Q: The target is phosphoribosylformylglycinamidine synthase subunit PurS from Candidatus Bathyarchaeota: MNSVTGSHIGGSAVDNAFAVEVLISNKVQARDPEGEVILNDLIHKEGYGSVTEVRTGKLLILKVEAQDEAHAKDLVFRLCNELRLYNPVAHAIRIEVRGKR

The starting minibinder is: DYFKELLDDFGIYLENYFVLDVFLDWLNDYLDNYGDKIDEEFIFDYVFDVFYAALGAALIANRERPYIDIEEFKDRFRYYYELYLEDRQ

A model of the two together, with the target as the first chain:
Amino acid sequence: MNSVTGSHIGGSAVDNAFAVEVLISNKVQARDPEGEVILNDLIHKEGYGSVTEVRTGKLLILKVEAQDEAHAKDLVFRLCNELRLYNPVAHAIRIEVRGKR
Amino acid sequence: DYFKELLDDFGIYLENYFVLDVFLDWLNDYLDNYGDKIDEEFIFDYVFDVFYAALGAALIANRERPYIDIEEFKDRFRYYYELYLEDRQ
Repeated sequence: MNSVTGSHIGGSAVDNAFAVEVLISNKVQARDPEGEVILNDLIHKEGYGSVTEVRTGKLLILKVEAQDEAHAKDLVFRLCNELRLYNPVAHAIRIEVRGKR
Repeated sequence: DYFKELLDDFGIYLENYFVLDVFLDWLNDYLDNYGDKIDEEFIFDYVFDVFYAALGAALIANRERPYIDIEEFKDRFRYYYELYLEDRQ
């Protein structure tokens, strides 16, 4: 009879919550129409001529319960691909774990 | 221009139509390079998202905040997009 198993396993198995950041941006060689409109129609129109380029992206911040950082990152990578949250032809994706809650 | 007609259908008038020029240049480059990647419906969704984001920036620049039913707008976008594809071939 192992009386220690319940409390130690329960506490360590699912107690960790991680903030996982996913940055989705256009690949370097891909154009960014939203960025080009921001540059041309907003930034240059208002006289900020020293700005030469605007690149846009999407930041997703996911709160994930996982055993550790590596599992949290792997889960988020898999769901991004399975749910098609980015276009792998046109986008670069970066996944960073910002630590616990 | 089909995408100008789309904007006209929704009563959207801009001081300039740079957004349409840059979108069309982008779209042609994207379609030319798509060959081996992703199915047609995913391509459509992505193309719409690119258009809608760029239009959003143009609307801000024109100080416009029209109400747009996104489902209706996306459906109408598909209609013109498919005509564009037919003419492109």

A: Every structure and binding outcome here is computed, with none measured.

Q: Is predicted binding lost with V19F/A53G?

A: Yes, it declines. In the parent, V19 rests against target V37 and A53 against target E34. The variant adds bulk at one site and removes a methyl at the other, but has no reliable pose to show which matters.

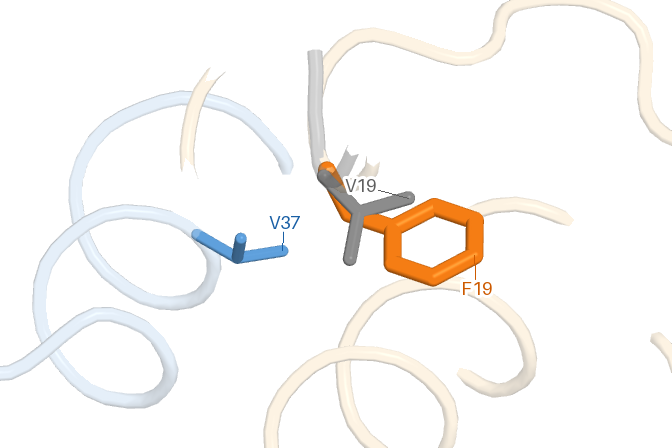
V19F beside target V37, with the old side chain gray, the new one orange and target residues blue. Here and below, any dashes link polar atoms that lie close in one sampled model; the discussion ignores those that don't recur across predictions.

Q: With N16M/Y46R, is the binder expected to become less sticky?

A: Yes, much less, and its placement becomes uncertain. Methionine cannot reproduce N16's hydrogen bond to target D41, and arginine replaces a ring that lies against target N87, A90 and H91. Either loss could contribute.

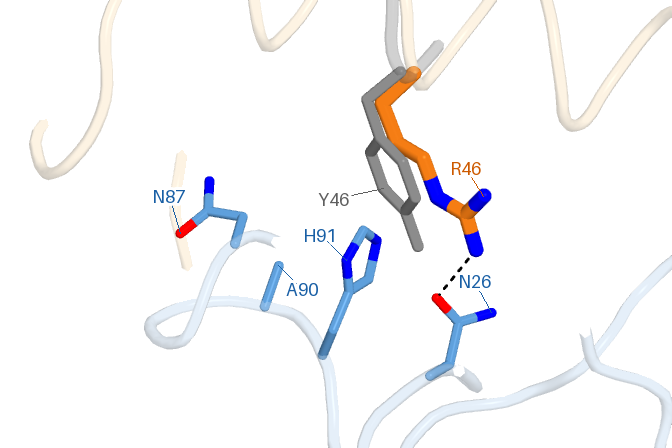
Y46R with target N26, N87, A90 and H91.

Q: How would you classify the predicted effect of E15Y/D39W/F42H/A54Y on binding?

A: Sharply decreased, with no dependable pose. The change removes the acids that pair with target K45 and R84. It also makes the ring against target R84 and N87 more polar, and may crowd target P33, where A54 sits.

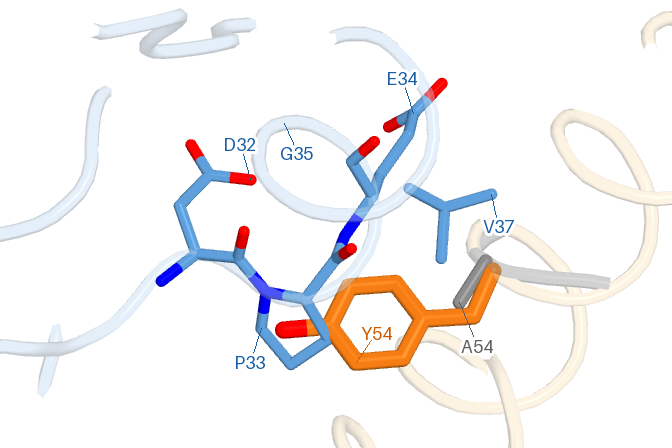
A54Y overlaid on the parent's pose, near target P33, E34 and V37.

Q: Is predicted binding lost with D25M/A54R?

A: Yes, heavily. D25 only grazes target R31, while A54 packs against target P33. No clear pose emerges, but two poor results with large residues at 54 suggest limited room there.

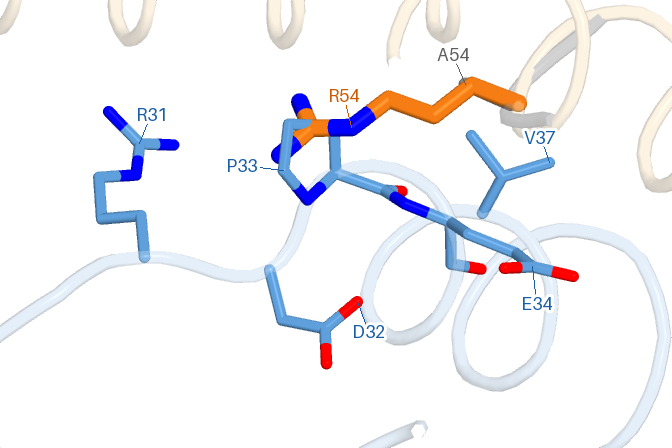
A54R overlaid on the parent's pose, near target R31, P33 and E34.

Q: Does D25E/Y30R/K37E/A57V make the modelled binder less sticky?

A: Yes, less sticky, despite some new contacts. The longer E25 forms a salt bridge with target R31, and V57 extends from target V37 to I38 and L42. Binder position 37 makes no steady contact either way.

However, R30 loses the tyrosine's hydrogen bond to target N87. Binder I38 also leaves target V89, and binder Y46 leaves target N87 and A90. These losses probably outweigh the gains.

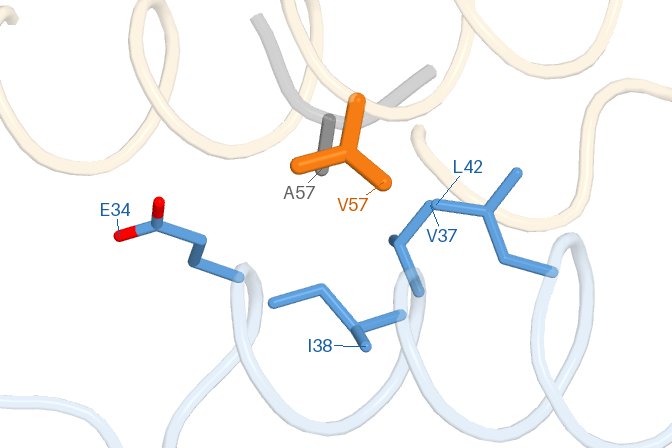
A57V with target E34, V37, I38 and L42.

Q: Is predicted binding increased, decreased or unchanged with V19F/V50I/A57V/Y84W?

A: Greatly decreased. Binder positions 19 and 57 meet target V37, position 50 meets target P33, and 84 has no steady contact. Enlarging three interface side chains together may overfill the fit, though the pose is too uncertain to tell.

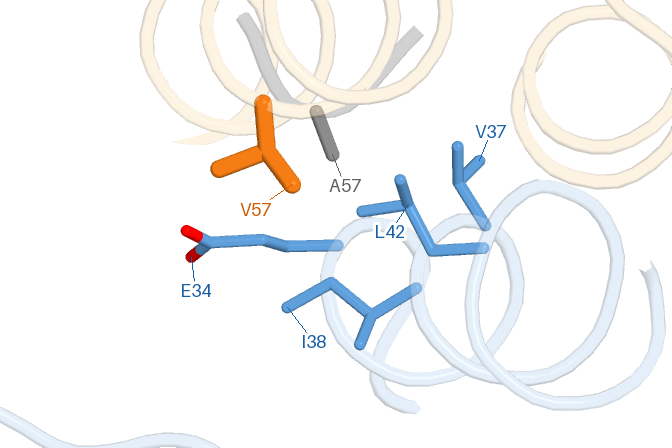
A57V overlaid on the parent's pose, with target V37, I38 and L42.

Q: Is predicted binding lost with E15Q/Y46H/A53L/A57I?

A: Yes, it falls steeply, leaving no trustworthy pose. Q15 lacks the charge that pairs with target K45, H46 offers a smaller ring to target N87, A90 and H91, and bulky residues replace the alanines facing target E34 and V37. Their effects cannot be separated.

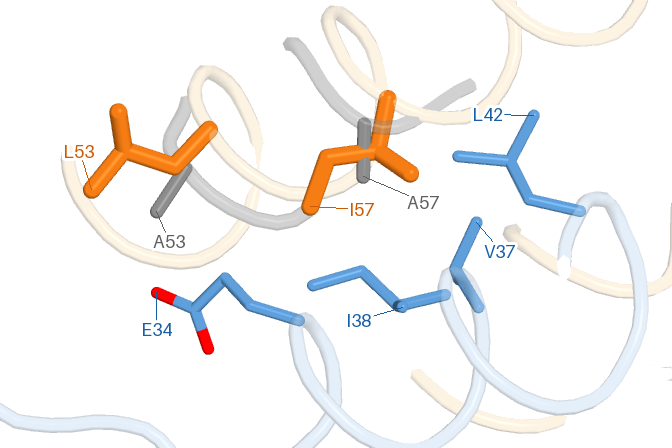
A57I and A53L with target E34, V37, I38 and L42.

Q: With I38Q/R76K, is the binder expected to become less sticky?

A: No, much stickier, and this becomes the parent. Binder loop residue 38 trades packing against target V89 for a hydrogen bond to target N87, a natural partner for glutamine's amide. Binder Y30 now packs against V89, so that surface stays covered. Position 76 has no steady target contact before or after, making Q38 the likelier cause, though it is not tested alone.

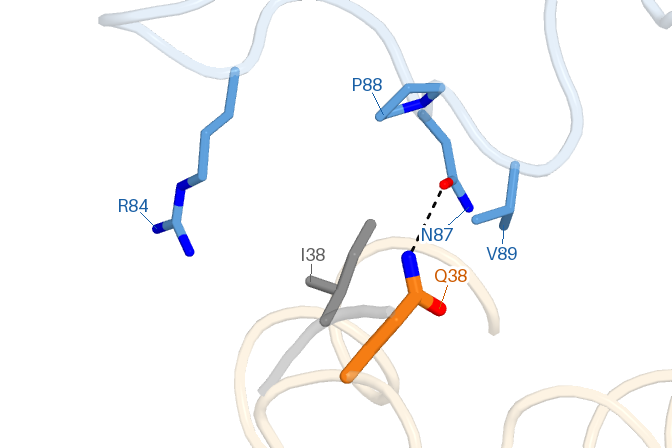
I38Q with target R84, N87, P88 and V89.

Q: How would you classify the predicted effect of F18H/A57K?

A: Essentially unchanged, so the parent stays. H18 gives up packing on target E36 and V37, keeps N40 and hydrogen-bonds to D41. K57 lies along target V37, I38 and L42 and forms a salt bridge with E34. Gains and losses may cancel, and position 57 appears able to hold a long, flexible side chain.

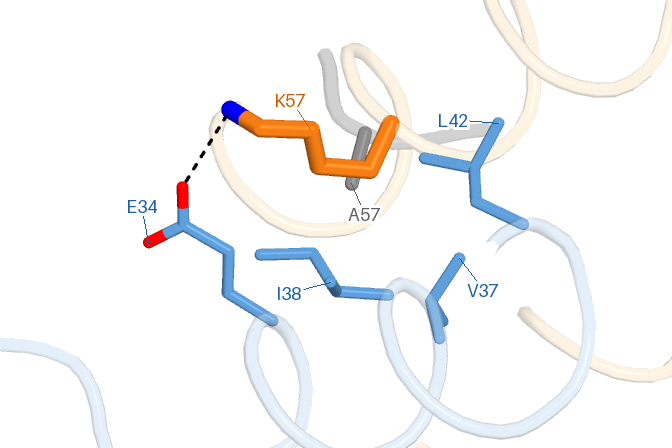
A57K with target E34, V37, I38 and L42.

Q: Is predicted binding lost with D25G/Y30T/Y46R/A61N?

A: Yes, severely, and the pose is unresolved. Both tyrosines serving the target's N87–A90 stretch disappear, a plausible cause. Glycine near target R31 may also loosen the binder's second helix, while N61 brings a polar group beside target D41 and L42.

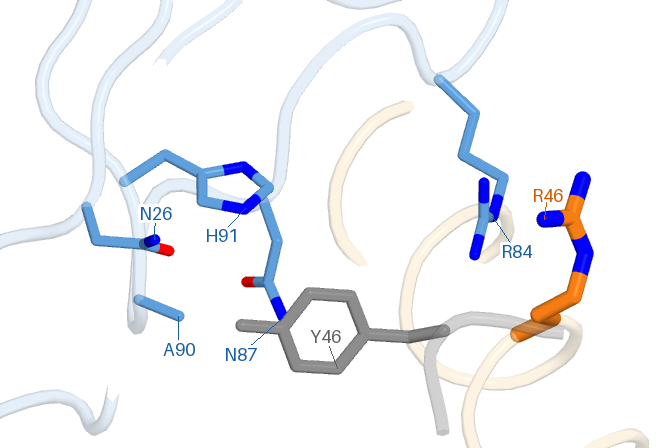
Y46R with target R84, N87, A90 and H91.

Q: Does F18Y/V19F/A53G/E64I make the modelled binder less sticky?

A: No, stickier, and it becomes the parent. Y18, with its added hydroxyl, hydrogen-bonds to target N40 and packs against V37, N40 and D41, giving up E36. F19 keeps the contact with target V37, G53 only brushes target E34, and position 64 still has no steady contact.

Elsewhere, binder N16 hydrogen-bonds to target D41, binder D25 pairs with target R31, and binder A57 reaches target I38, while binder I60 leaves target L42. V19F/A53G is unfavorable in the starting design, so its effect may depend on the accompanying changes.

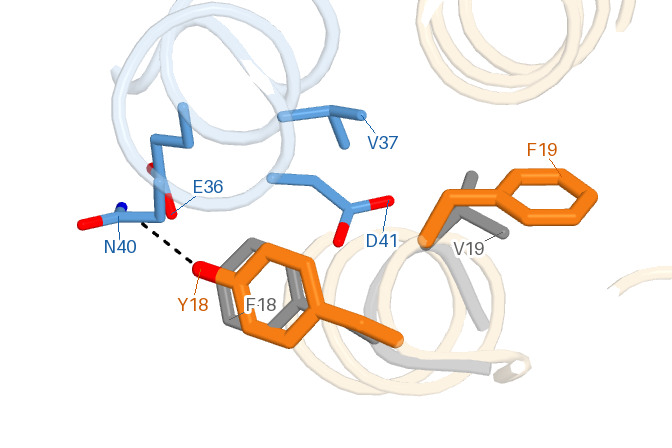
F18Y and V19F with target E36, V37, N40 and D41.

Q: Is predicted binding increased, decreased or unchanged with Y34M/F42E/A58F/R63N?

A: Strongly decreased, and the binder sits differently. Binder Y34's packing on target V89, F42's on target R84 and N87, and R63's salt bridge to target E46 all vanish. Position 58 goes from grazing target V37 to grazing V89. Losing those anchors may explain the shift.

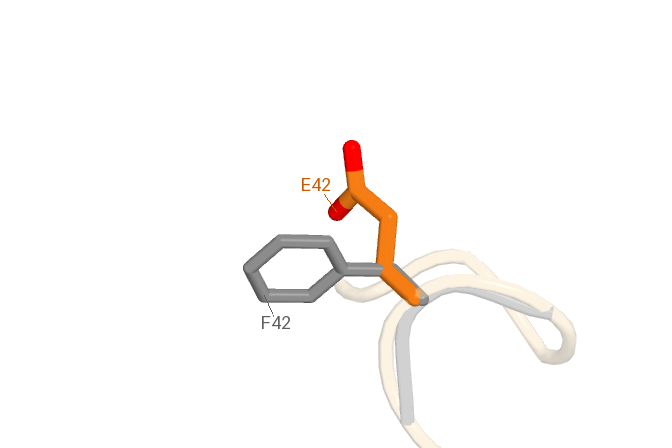
F42E with the old binder overlaid on the new pose and no target residue near enough to draw.

Q: Is predicted binding lost with F19M/Q38E/Y46H/V50T?

A: Yes, by a wide margin. M19 and T50 retain their contacts with target V37 and P33. But E38 touches target V89 instead of hydrogen-bonding to N87, and H46 keeps target A90 and H91 while losing N87. Binder F42 gains target P88, and binder Y30 loses V89. A weaker hold on N87 is a likely contributor.

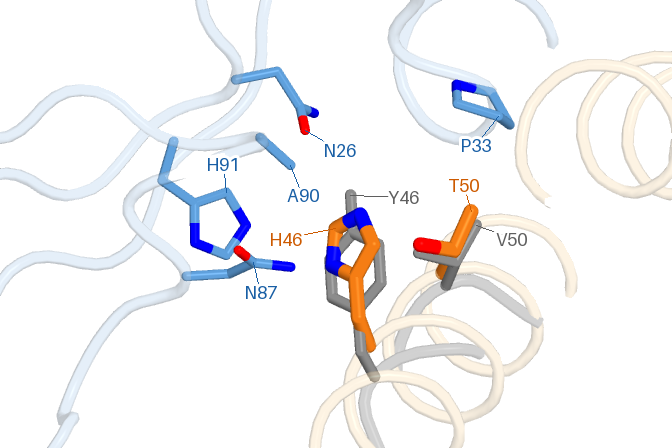
Y46H and V50T with target P33, N87, A90 and H91.

Q: With D25E/W26H/Q38I/A57V, is the binder expected to become less sticky?

A: Yes, far less, with no reliable placement. I38 cannot make the glutamine's hydrogen bond to target N87, and H26 offers less surface than tryptophan to target R31 and P33. The change also lengthens the acid paired with target R31 and adds branching beside target V37 and I38, so the cause remains open.

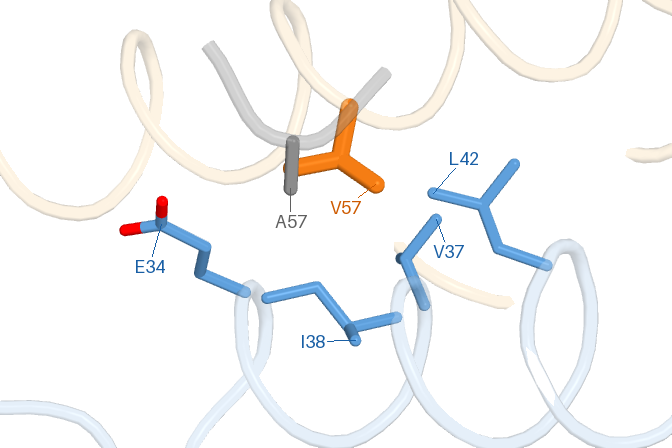
A57V with target E34, V37, I38 and L42.

Q: How would you classify the predicted effect of Y34E/A61Y?

A: Greatly decreased. Binder E34 still touches target V89, though an acid suits that nonpolar residue poorly. Y61 keeps target D41 and L42 and adds K45. Meanwhile, binder N16 loses its hydrogen bond to target D41, binder Y30 leaves target V89, and binder A57 leaves target I38. The larger ring may push the surfaces apart.

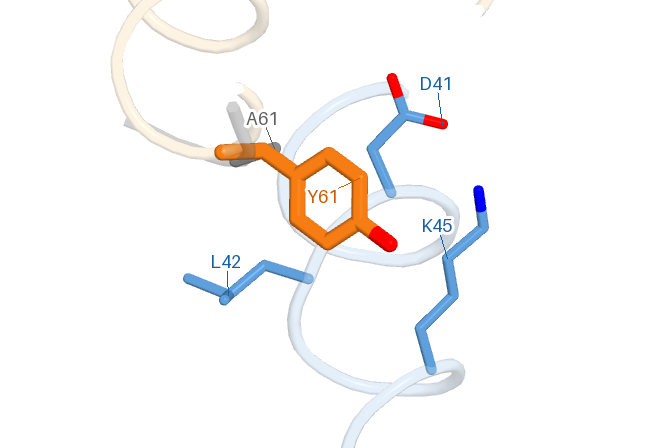
A61Y with target D41, L42 and K45.

Q: Is predicted binding lost with D25Y/W26V/V50F/G53N?

A: Yes, drastically, and no convincing pose remains. The change removes the acid paired with target R31 and the indole covering R31 and P33. Added bulk at binder positions 50 and 53 may also crowd target P33 and E34.

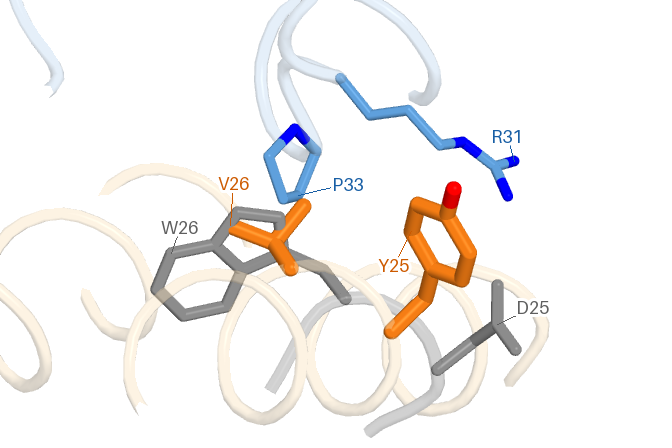
W26V and D25Y with target R31 and P33.

Q: Which design comes out best?

A: The one carrying I38Q/R76K and F18Y/V19F/A53G/E64I. It has a confidently modelled interface and is predicted to bind far better than the start.

Its sequence is: DYFKELLDDFGIYLENYYFLDVFLDWLNDYLDNYGDKQDEEFIFDYVFDVFYGALGAALIANRIRPYIDIEEFKDKFRYYYELYLEDRQ

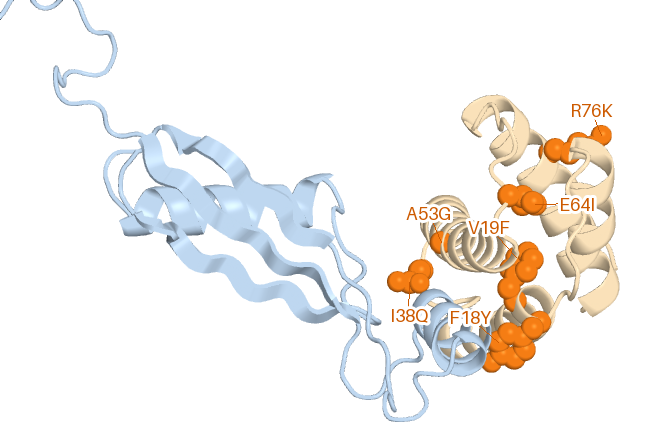
The final complex, with the target pale blue, the binder pale orange and changed side chains as orange spheres.

Q: What does this target want from a binder?

A: The predictions favor aromatic packing supported by polar partners, although changes come in groups and individual roles are inferred. Around target N87–H91, they favor binder rings Y30, Y34, F42 and Y46, with Y30 and Q38 hydrogen-bonding to N87.

Along the target helix, binder W26, V22, V50 and A54 surround P33, while binder Y18, F19 and A57 cover V37. Binder Y18 and N16 hydrogen-bond to target N40 and D41. Binder acids D25 and D39 meet target R31 and R84, and binder R63 meets target E46.

The predictions favor small residues at binder positions 53, 54 and 61. Position 57 accommodates alanine or lysine, whereas every variant with valine or isoleucine there fares worse. Avoid crowding the target helix, stripping away the aromatic rings, or adding contacts at the expense of those around target N87.